# Nanobody substitutions against Flavobacterium Peptidase E

The target was Peptidase E from Flavobacterium, possibly a single domain of it. Its site combined hydrophobic strand residues with neighbouring loops and helices rich in charged side chains.

Target sequence: MKNKRLLLFLMVFSLAVSAFEMHKFYVSVTQINFAQDKKTIQITSRIFIDDLNNTLEKKHKKKFYIGSTKESDEELHLLKNYINENFSVKVNNKPKQVVYLDKEIEDDVIILYQVIRDIPKINSLEIKNTLLFDFLPEQQHIIHTQVLDKKQSALLTLENPAELLKY

Starting nanobody (VHH): QVQLQESGGGLVQPGGSLRLSCAASGRTSGIKGMSWFRQAPGKEREFVAVAFLLLRATFYADSVQGRFTVSRDDAKNTVYLQMNSLKPEDTAVYYCAISYNSRDYTAIDYWGQGTQVTVSA

The predicted pose of the binder on its target:
Amino acid sequence: MKNKRLLLFLMVFSLAVSAFEMHKFYVSVTQINFAQDKKTIQITSRIFIDDLNNTLEKKHKKKFYIGSTKESDEELHLLKNYINENFSVKVNNKPKQVVYLDKEIEDDVIILYQVIRDIPKINSLEIKNTLLFDFLPEQQHIIHTQVLDKKQSALLTLENPAELLKY
Amino acid sequence: QVQLQESGGGLVQPGGSLRLSCAASGRTSGIKGMSWFRQAPGKEREFVAVAFLLLRATFYADSVQGRFTVSRDDAKNTVYLQMNSLKPEDTAVYYCAISYNSRDYTAIDYWGQGTQVTVSA
């Protein structure tokens, strides 16, 4: 009797905690590498796929299935537009076109591959990332850069959505 | 079933450093987060740090930010906690934990047995 009451209490307490204290990490990670020999900036972003689909759903008021067999060409077009509107880079104080290459799904994470072409040298990068802020105001974007031997990092938030890094 | 084995605890002077290790064995497929918690005497177990495997991100409690670094070796299913600038307040049993949920650091599926860290003059 006593052991059954304790086990039931612990089980009920655990379920209640899980139901009311579901703490989610709202974070993405973007790696920015300068390939000097190719004169390109290579950008890889890792984002939770359900956060992305939910954000697009709220923005367009319809279900999105990015990363599944139900993904449509319209959804992919809207994704690319969303990325273009909410992720930008200035190289040496000049806005540069960030080109979408591809995406990859790894379990619950989407990996976005992008490049900036025709960059012979980097003195500074200004990275702005407002992805997901429309739906997730507590979202954080961790940015890691490598330009030759110099590695720098930044944390972008709703309050500070852009960072200037000098090399 | 997953087994977690912590190591690297011990006695250290204030300002010193320790490196904890946690090796996961058994059914390690699908692990999405490997984390560290700690429990000081008379206190509740508290979050310290997490490494999200697929996202490749780390997150820290405010009390250890800048002093502790979590890292991992995917080939060994091992997570590490480098603890620098240790303070008496860091004295605790440190627990490794894993989650199959990459979103909620309180949704722990398995706990290690713990390793004692003592910081005293």
């Amino acid at each position: 009797m006593k052991n059954k009451r304790l086990l039931l209490f612990l089980m009920v307490f655990s379920l209640a905690v899980s139901a009311f204290e579901m703490h989610k990490f709202y974070v993405s990670v973007t790696q920015i590498n300068f390939a000097q020999d190719k004169k390109t900036i290579q950008i890889t972003s890792r984002i939770f796929i359900d956060d992305l689909n939910n954000t697009l759903e709220k923005k367009h008021k319809k279900k999105f299935y990015i990363g599944s067999t139900k993904e449509s060409d319209e959804e992919l077009h809207l994704l690319k537009n969303y990325i273009n509107e909410n992720f930008s880079v200035k190289v040496n104080n000049k806005p540069k076109q960030v080109v979408y290459l591809d995406k990859e799904i790894e379990d619950d994470v989407i990996i976005l591959y992008q490049v900036i072409r025709d960059i012979p040298k980097i003195n500074s990068l200004e990275i702005k990332n407002t992805l997901l802020f429309d739906f997730l105001p507590e979202q954080q974007h961790i940015i890691h850069t490598q330009v030759l031997d110099k590695k720098q990092s930044a944390l972008l938030t709703l309050e500070n959505p852009a960072e200037l890094l000098k090399y | 079933q997953v087994q977690l084995q912590e190591s690297g605890g011990g006695l250290v002077q204030p300002g010193g450093s320790l490196r904890l290790s946690c090796a996961a064995s058994g059914r390690t497929s699908g692990i999405k987060g490997m984390s560290w918690f700690r429990q000081a005497p008379g206190k509740e177990r508290e979050f310290v740090a997490v490494a999200f495997l697929l996202l490749r991100a780390t997150f820290y409690a405010d009390s250890v930010q800048g002093r502790f670094t979590v890292s991992r070796d995917d080939a060994k299913n091992t997570v590490y906690l480098q603890m620098n600038s240790l303070k008496p307040e860091d004295t605790a049993v440190y627990y490794c934990a894993i989650s199959y949920n990459s979103r909620d650091y309180t949704a722990i599926d398995y706990w290690g047995q713990g390793t004692q860290v003592t910081v005293s003059a």

Both chains are numbered sequentially, without an antibody numbering scheme. At the start, the binder's CDR2 lay against target F25, V27, R46, F48 and the stretch from E106 to V109. CDR3 reached target H23 to F25, F48, D50, D51 and D108, while CDR1 met target D107 and D108.

All structures and changes in binding described here were predicted, and none was measured. Each variant was compared with its parent, the best design up to that point.

1. A107D, in CDR3, was predicted to improve binding and was carried forward. Neither alanine nor aspartate held a steady contact with the target, so the contacts did not explain the gain. An effect on the loop's own shape was one possibility.

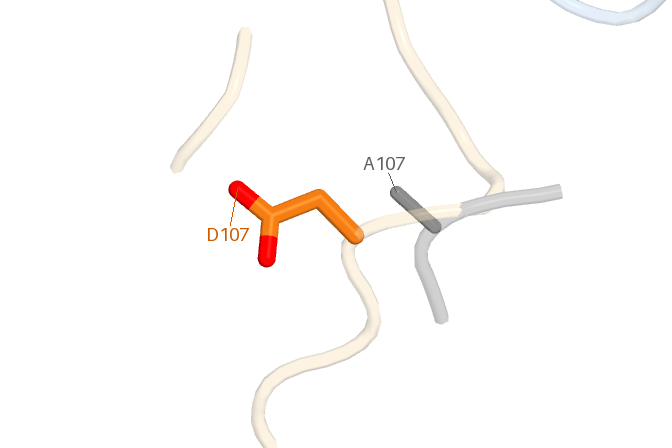
Close-up of A107D, with the old side chain gray and the new one orange; target residues, blue in other close-ups, are too distant to be drawn. Here and below, any dashes link polar atoms that lie close in one sampled model; the description keeps to bonds found in a majority of the models.

2. L54I, in CDR2, was expected to enhance affinity and entered the parent. Like leucine, isoleucine made a backbone hydrogen bond to target R46 and rested against target E106, D107 and V109. With the partners unchanged, branching nearer the backbone may simply have fitted this spot better.

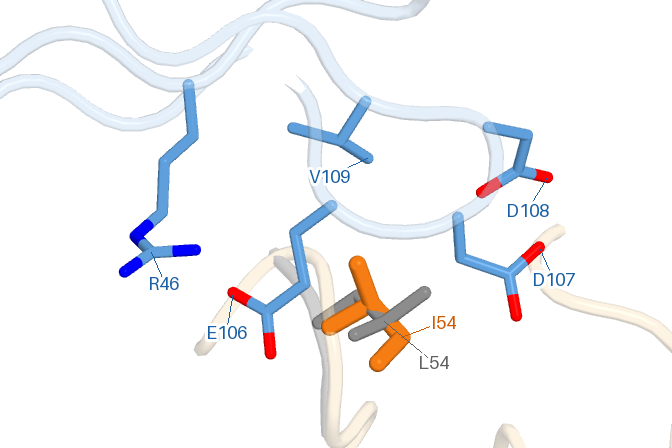
L54I beside target R46, E106, D107, D108 and V109.

3. Together, R103T and Y105R in CDR3 were predicted to impair binding, and both were dropped. R103 had hydrogen-bonded to target F25, leaned on F48 and formed a salt bridge with D51, whereas threonine only grazed target D50. In a shifted pose, R105 took over similar contacts in place of tyrosine's packing with target F25, and binder S102 lost its hydrogen bond to target D108. Relocating the arginine apparently did not compensate, despite new packing elsewhere.

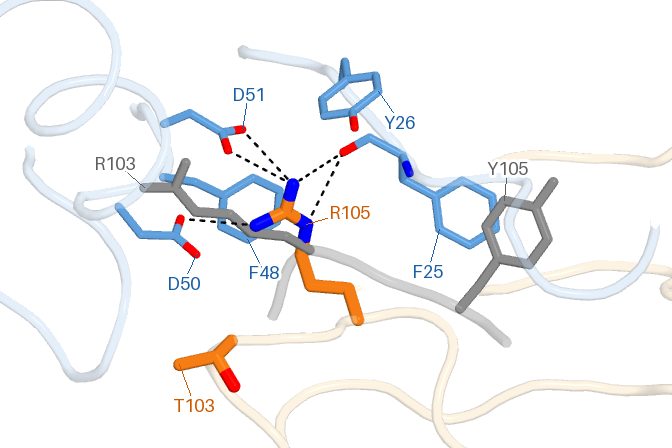
R103T and Y105R near target F25, F48, D50 and D51, with the old binder overlaid on the new pose.

4. Y105V left predicted binding about the same and was not kept. Valine still touched target F25, while binder F52 gained contact with target F48 and binder T106 with target F25. An aromatic ring seemed dispensable at this position.

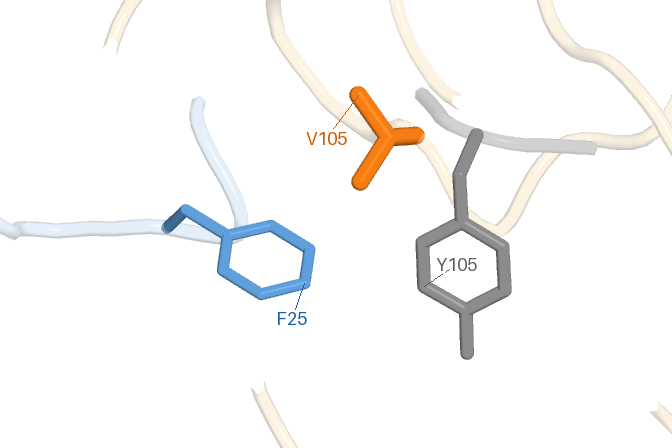
Y105V beside target F25.

5. R56Y, in CDR2, was expected to reduce affinity sharply, so arginine stayed. Tyrosine still lay against target R46 and removed a close pairing of positive charges, which would ordinarily seem helpful. The contacts did not account for the loss.

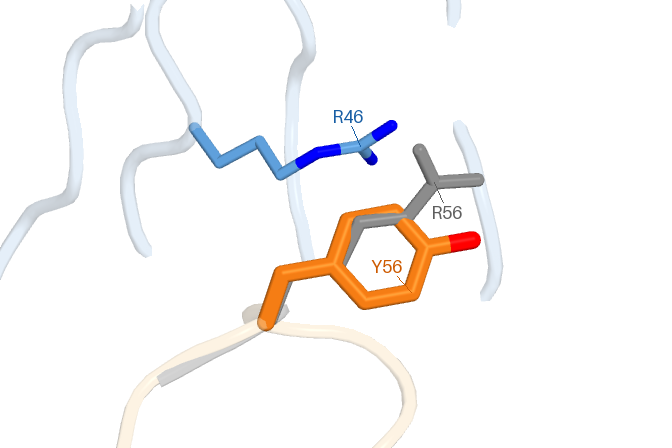
R56Y beside target R46.

6. With F59M, in CDR2, predicted affinity was essentially unchanged, and the parent stood. Phenylalanine had touched target F25, V27 and I142, while methionine reached only F25. Hydrophobic cover of that ring may have been this position's main contribution.

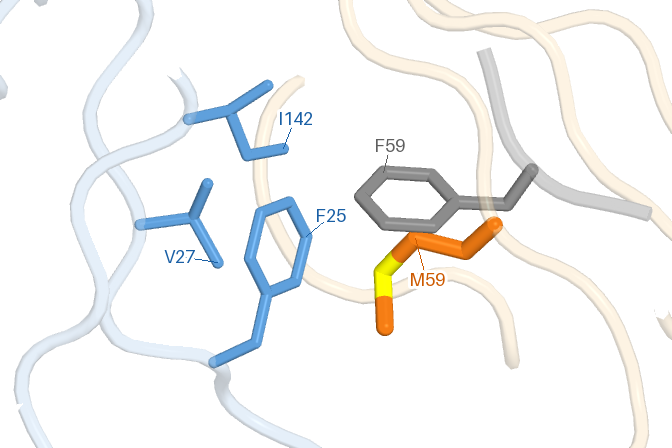
F59M with target F25, V27 and I142.

7. R56D was predicted to impair binding and was discarded. Although opposite in charge to target R46, aspartate formed no salt bridge with it and merely brushed target V29. It was probably too short to replace arginine's contact with R46.

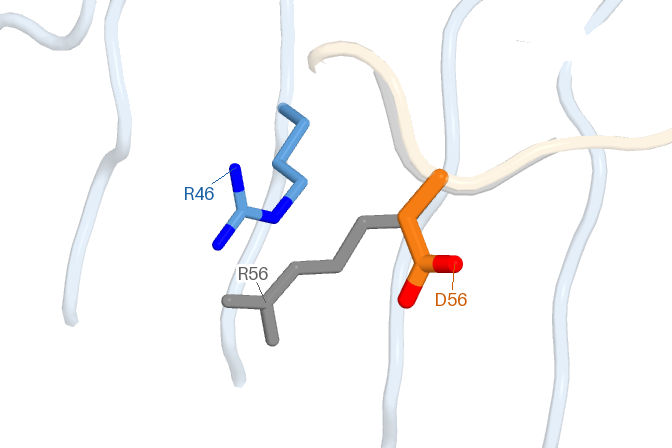
R56D near target R46.

8. A large reduction in affinity was expected from I54W, which was rejected. Tryptophan retained the backbone hydrogen bond to target R46 and the contacts with target E106, D107 and V109. No lost partner explained the result, though the bulky ring may have fitted poorly in a space suited to isoleucine.

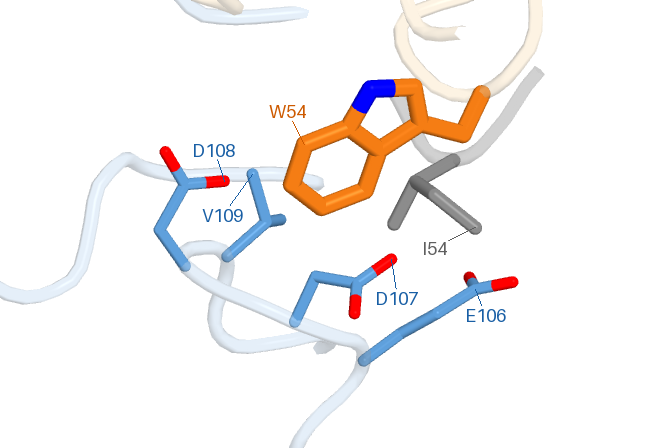
I54W against target E106, D107, D108 and V109.

9. The CDR2 pair I54V and L55Y was predicted to impair binding and was not adopted. The pose moved, and V54 touched target F48 in place of isoleucine's partners. Y55 spread more widely than leucine and hydrogen-bonded to the backbone of target V27 and R46, but binder R56 lost contact with R46. Tyrosine may have gained its contacts at its neighbours' expense, although neither substitution was tested alone.

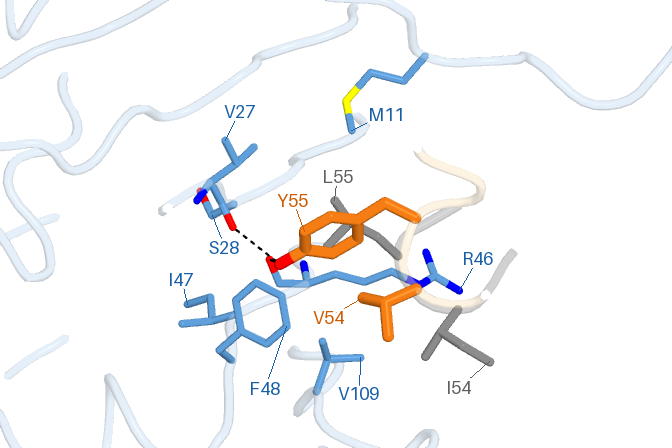
I54V and L55Y among target V27, S28, R46, I47, F48 and V109.

10. T106V, in CDR3, was expected to reduce affinity, and threonine remained. Both side chains touched target H23, but the pose shifted and binder R103 gained a hydrogen bond to the backbone of target F25. Losing a hydroxyl beside the histidine may have mattered, though the contacts gave no clear cause.

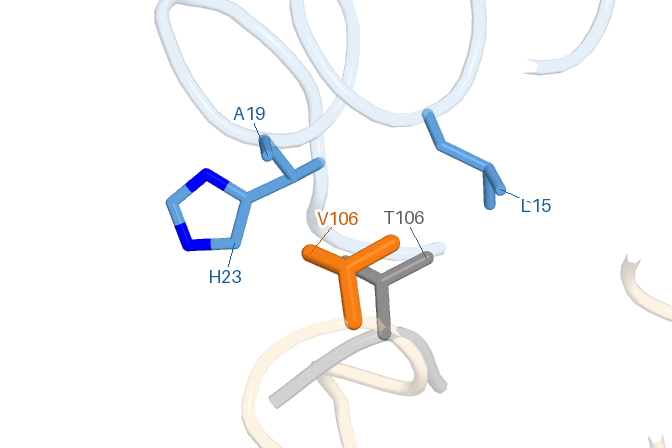
T106V near target L15, A19 and H23, with the old binder overlaid on the new pose.

11. L55I was predicted to improve binding, and this variant became the parent. The CDR2 side chain kept target R46 and F48 as partners while trading V27 and V29 for I47 and V109. Isoleucine's shape plausibly sat more snugly on this largely hydrophobic strand surface.

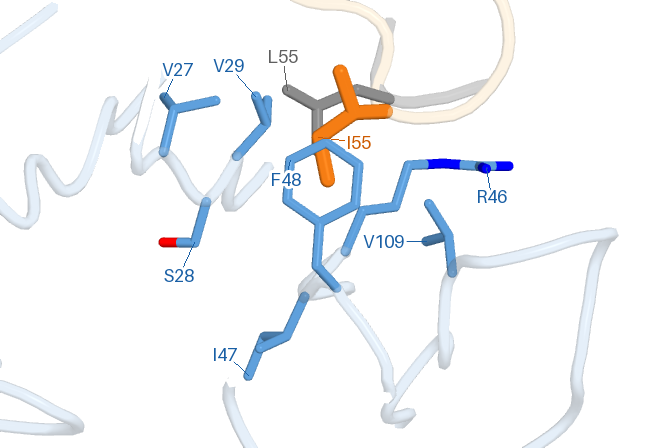
L55I among target V27, V29, R46, I47, F48 and V109.

12. Combining Y105I with T106M was expected to enhance affinity, and both were carried forward. I105 kept tyrosine's contact with target F25 but not with H23. M106 gave up the hydrogen bond that threonine made to target H23 in this parent, yet lay against both H23 and F25. Binder F52 gained target F48, binder D104 left target K24, and binder R103 changed how it bonded to the target F25 backbone. Better nonpolar cover of the target's rings was a possible cause, but neither substitution could be credited alone.

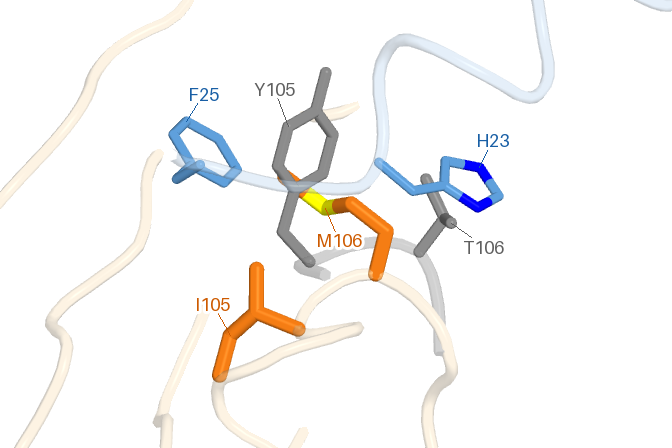
Y105I and T106M beside target H23 and F25, with the old binder overlaid on the new pose.

13. Impaired binding was predicted for I55S, so isoleucine was retained. Serine held on to target F48 but lost V27, R46, I47 and V109, and binder K32, F52 and A57 each lost packing too. A small polar residue probably left the hydrophobic patch underfilled.

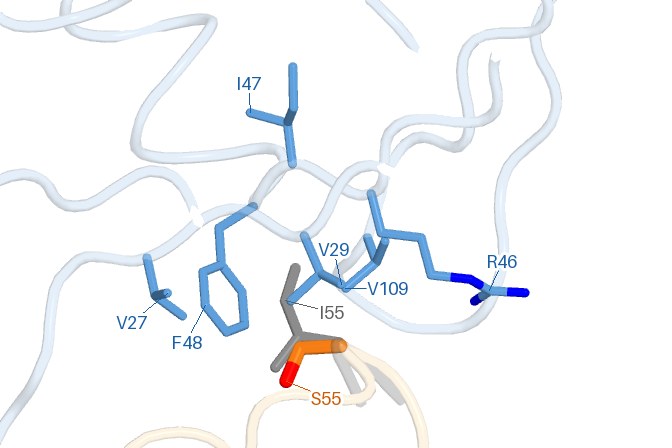
I55S with target V27, V29, R46, I47, F48 and V109.

14. S102W, in CDR3, was expected to reduce affinity and was set aside. Tryptophan preserved serine's contact with target F48 and a hydrogen bond to D108, adding packing against D50 and D108. However, binder R103 lost its contact with target K24 and its hydrogen bond to the target F25 backbone, suggesting that the large ring disturbed its neighbour.

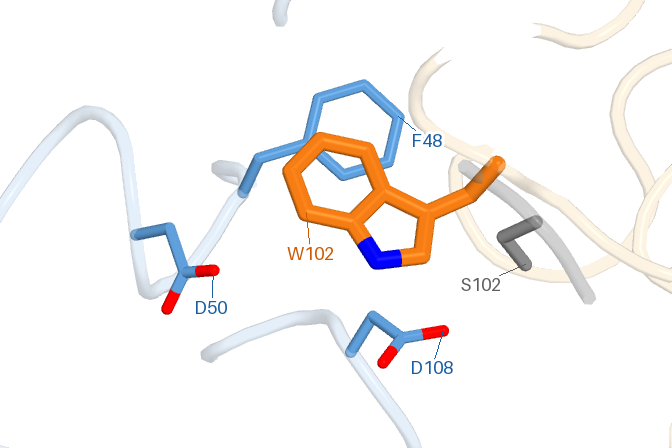
S102W beside target F48, D50 and D108.

15. A57S, in CDR2, was predicted to impair binding and was not kept. Alanine had rested on target V27, whereas serine only skimmed V27, V29 and I142. Binder F52 and R103 also lost contacts. The hydroxyl was presumably a poor match for these nonpolar surroundings.

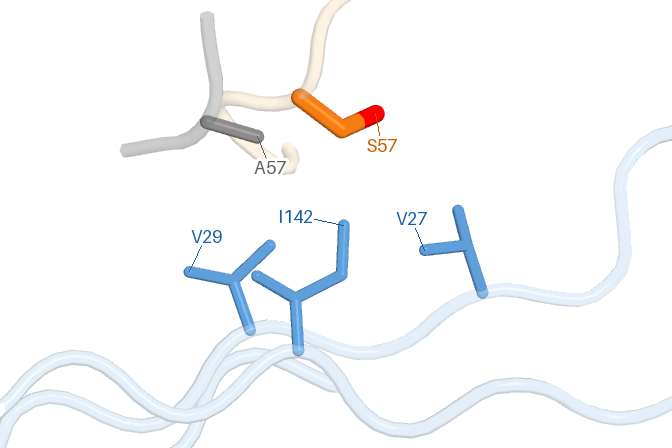
A57S near target V27, V29 and I142.

16. I55L with R103L was expected to reduce affinity greatly, leaving the parent in place. L55 kept all of isoleucine's partners. L103 moved to target H23 and the K24 backbone, losing the salt bridges to D50 and D51, the hydrogen bond to F25 and the contact with F48. Those losses probably contributed, but leucine at 55 had already fared worse than isoleucine, so the cost may have been shared.

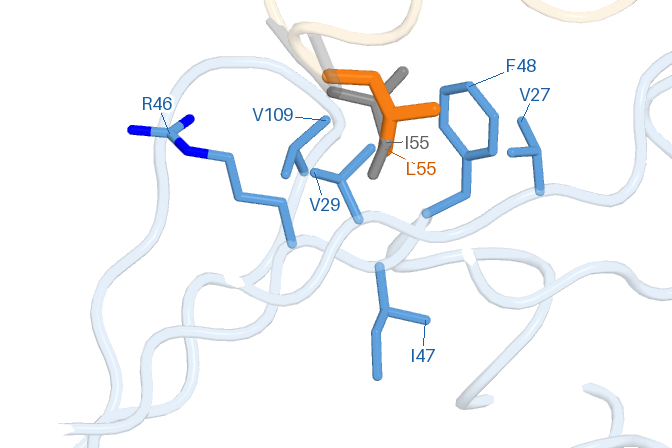
I55L among target V27, V29, R46, I47, F48 and V109.

17. R56K made no appreciable difference to predicted binding, and arginine stayed. Lysine likewise lay along target R46 despite their matching charges. Set beside the tyrosine and aspartate variants, this suggested a preference for a long, flexible, positive side chain.

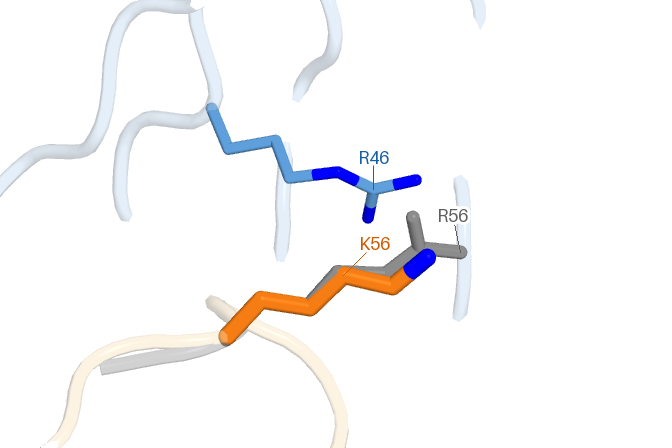
R56K beside target R46.

18. Y100N, in CDR3, was expected to leave affinity about the same and was not adopted. Neither residue made a lasting contact with the target, consistent with a position outside the interface.

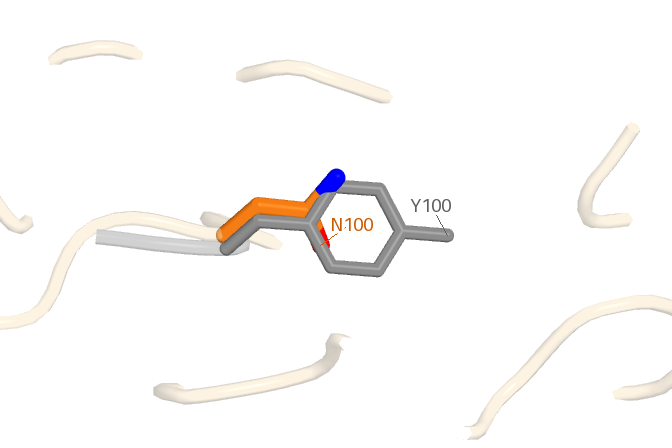
Y100N, with no target residue near enough to be drawn.

The best design was variant 12, which carried L54I, L55I, Y105I, T106M and A107D. It was predicted to bind far better than the starting nanobody, and its interface was modelled with confidence.

Final sequence: QVQLQESGGGLVQPGGSLRLSCAASGRTSGIKGMSWFRQAPGKEREFVAVAFLIIRATFYADSVQGRFTVSRDDAKNTVYLQMNSLKPEDTAVYYCAISYNSRDIMDIDYWGQGTQVTVSA

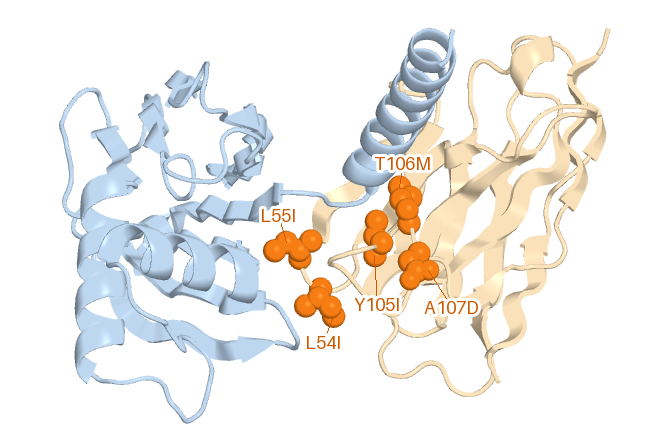
The whole final complex, with the target pale blue, the binder pale orange and side chains that differ from the start as orange spheres.

Overall, the predictions favored a binder that covered this target's hydrophobic surface with moderately sized nonpolar side chains. In CDR2, that meant isoleucine at 54 against target E106, D107 and V109, isoleucine at 55 over target R46 to F48, and alanine at 57 against target V27. Binder F52 and F59 covered target F25, with methionine tolerated at 59. Position 56 did best with arginine or lysine, despite the nearby target R46.

In CDR3, the favored arrangement had serine at 102 bonded to target D108, arginine at 103 paired with target D50 and D51, and the I105 and M106 pair over target F25 and H23. Aspartate at 107 helped without a steady contact. The predictions disfavored tryptophan at 54 or 102, serine at 55 or 57, tyrosine or aspartate at 56, valine at 106, the I54V and L55Y pair, and both variants that removed R103.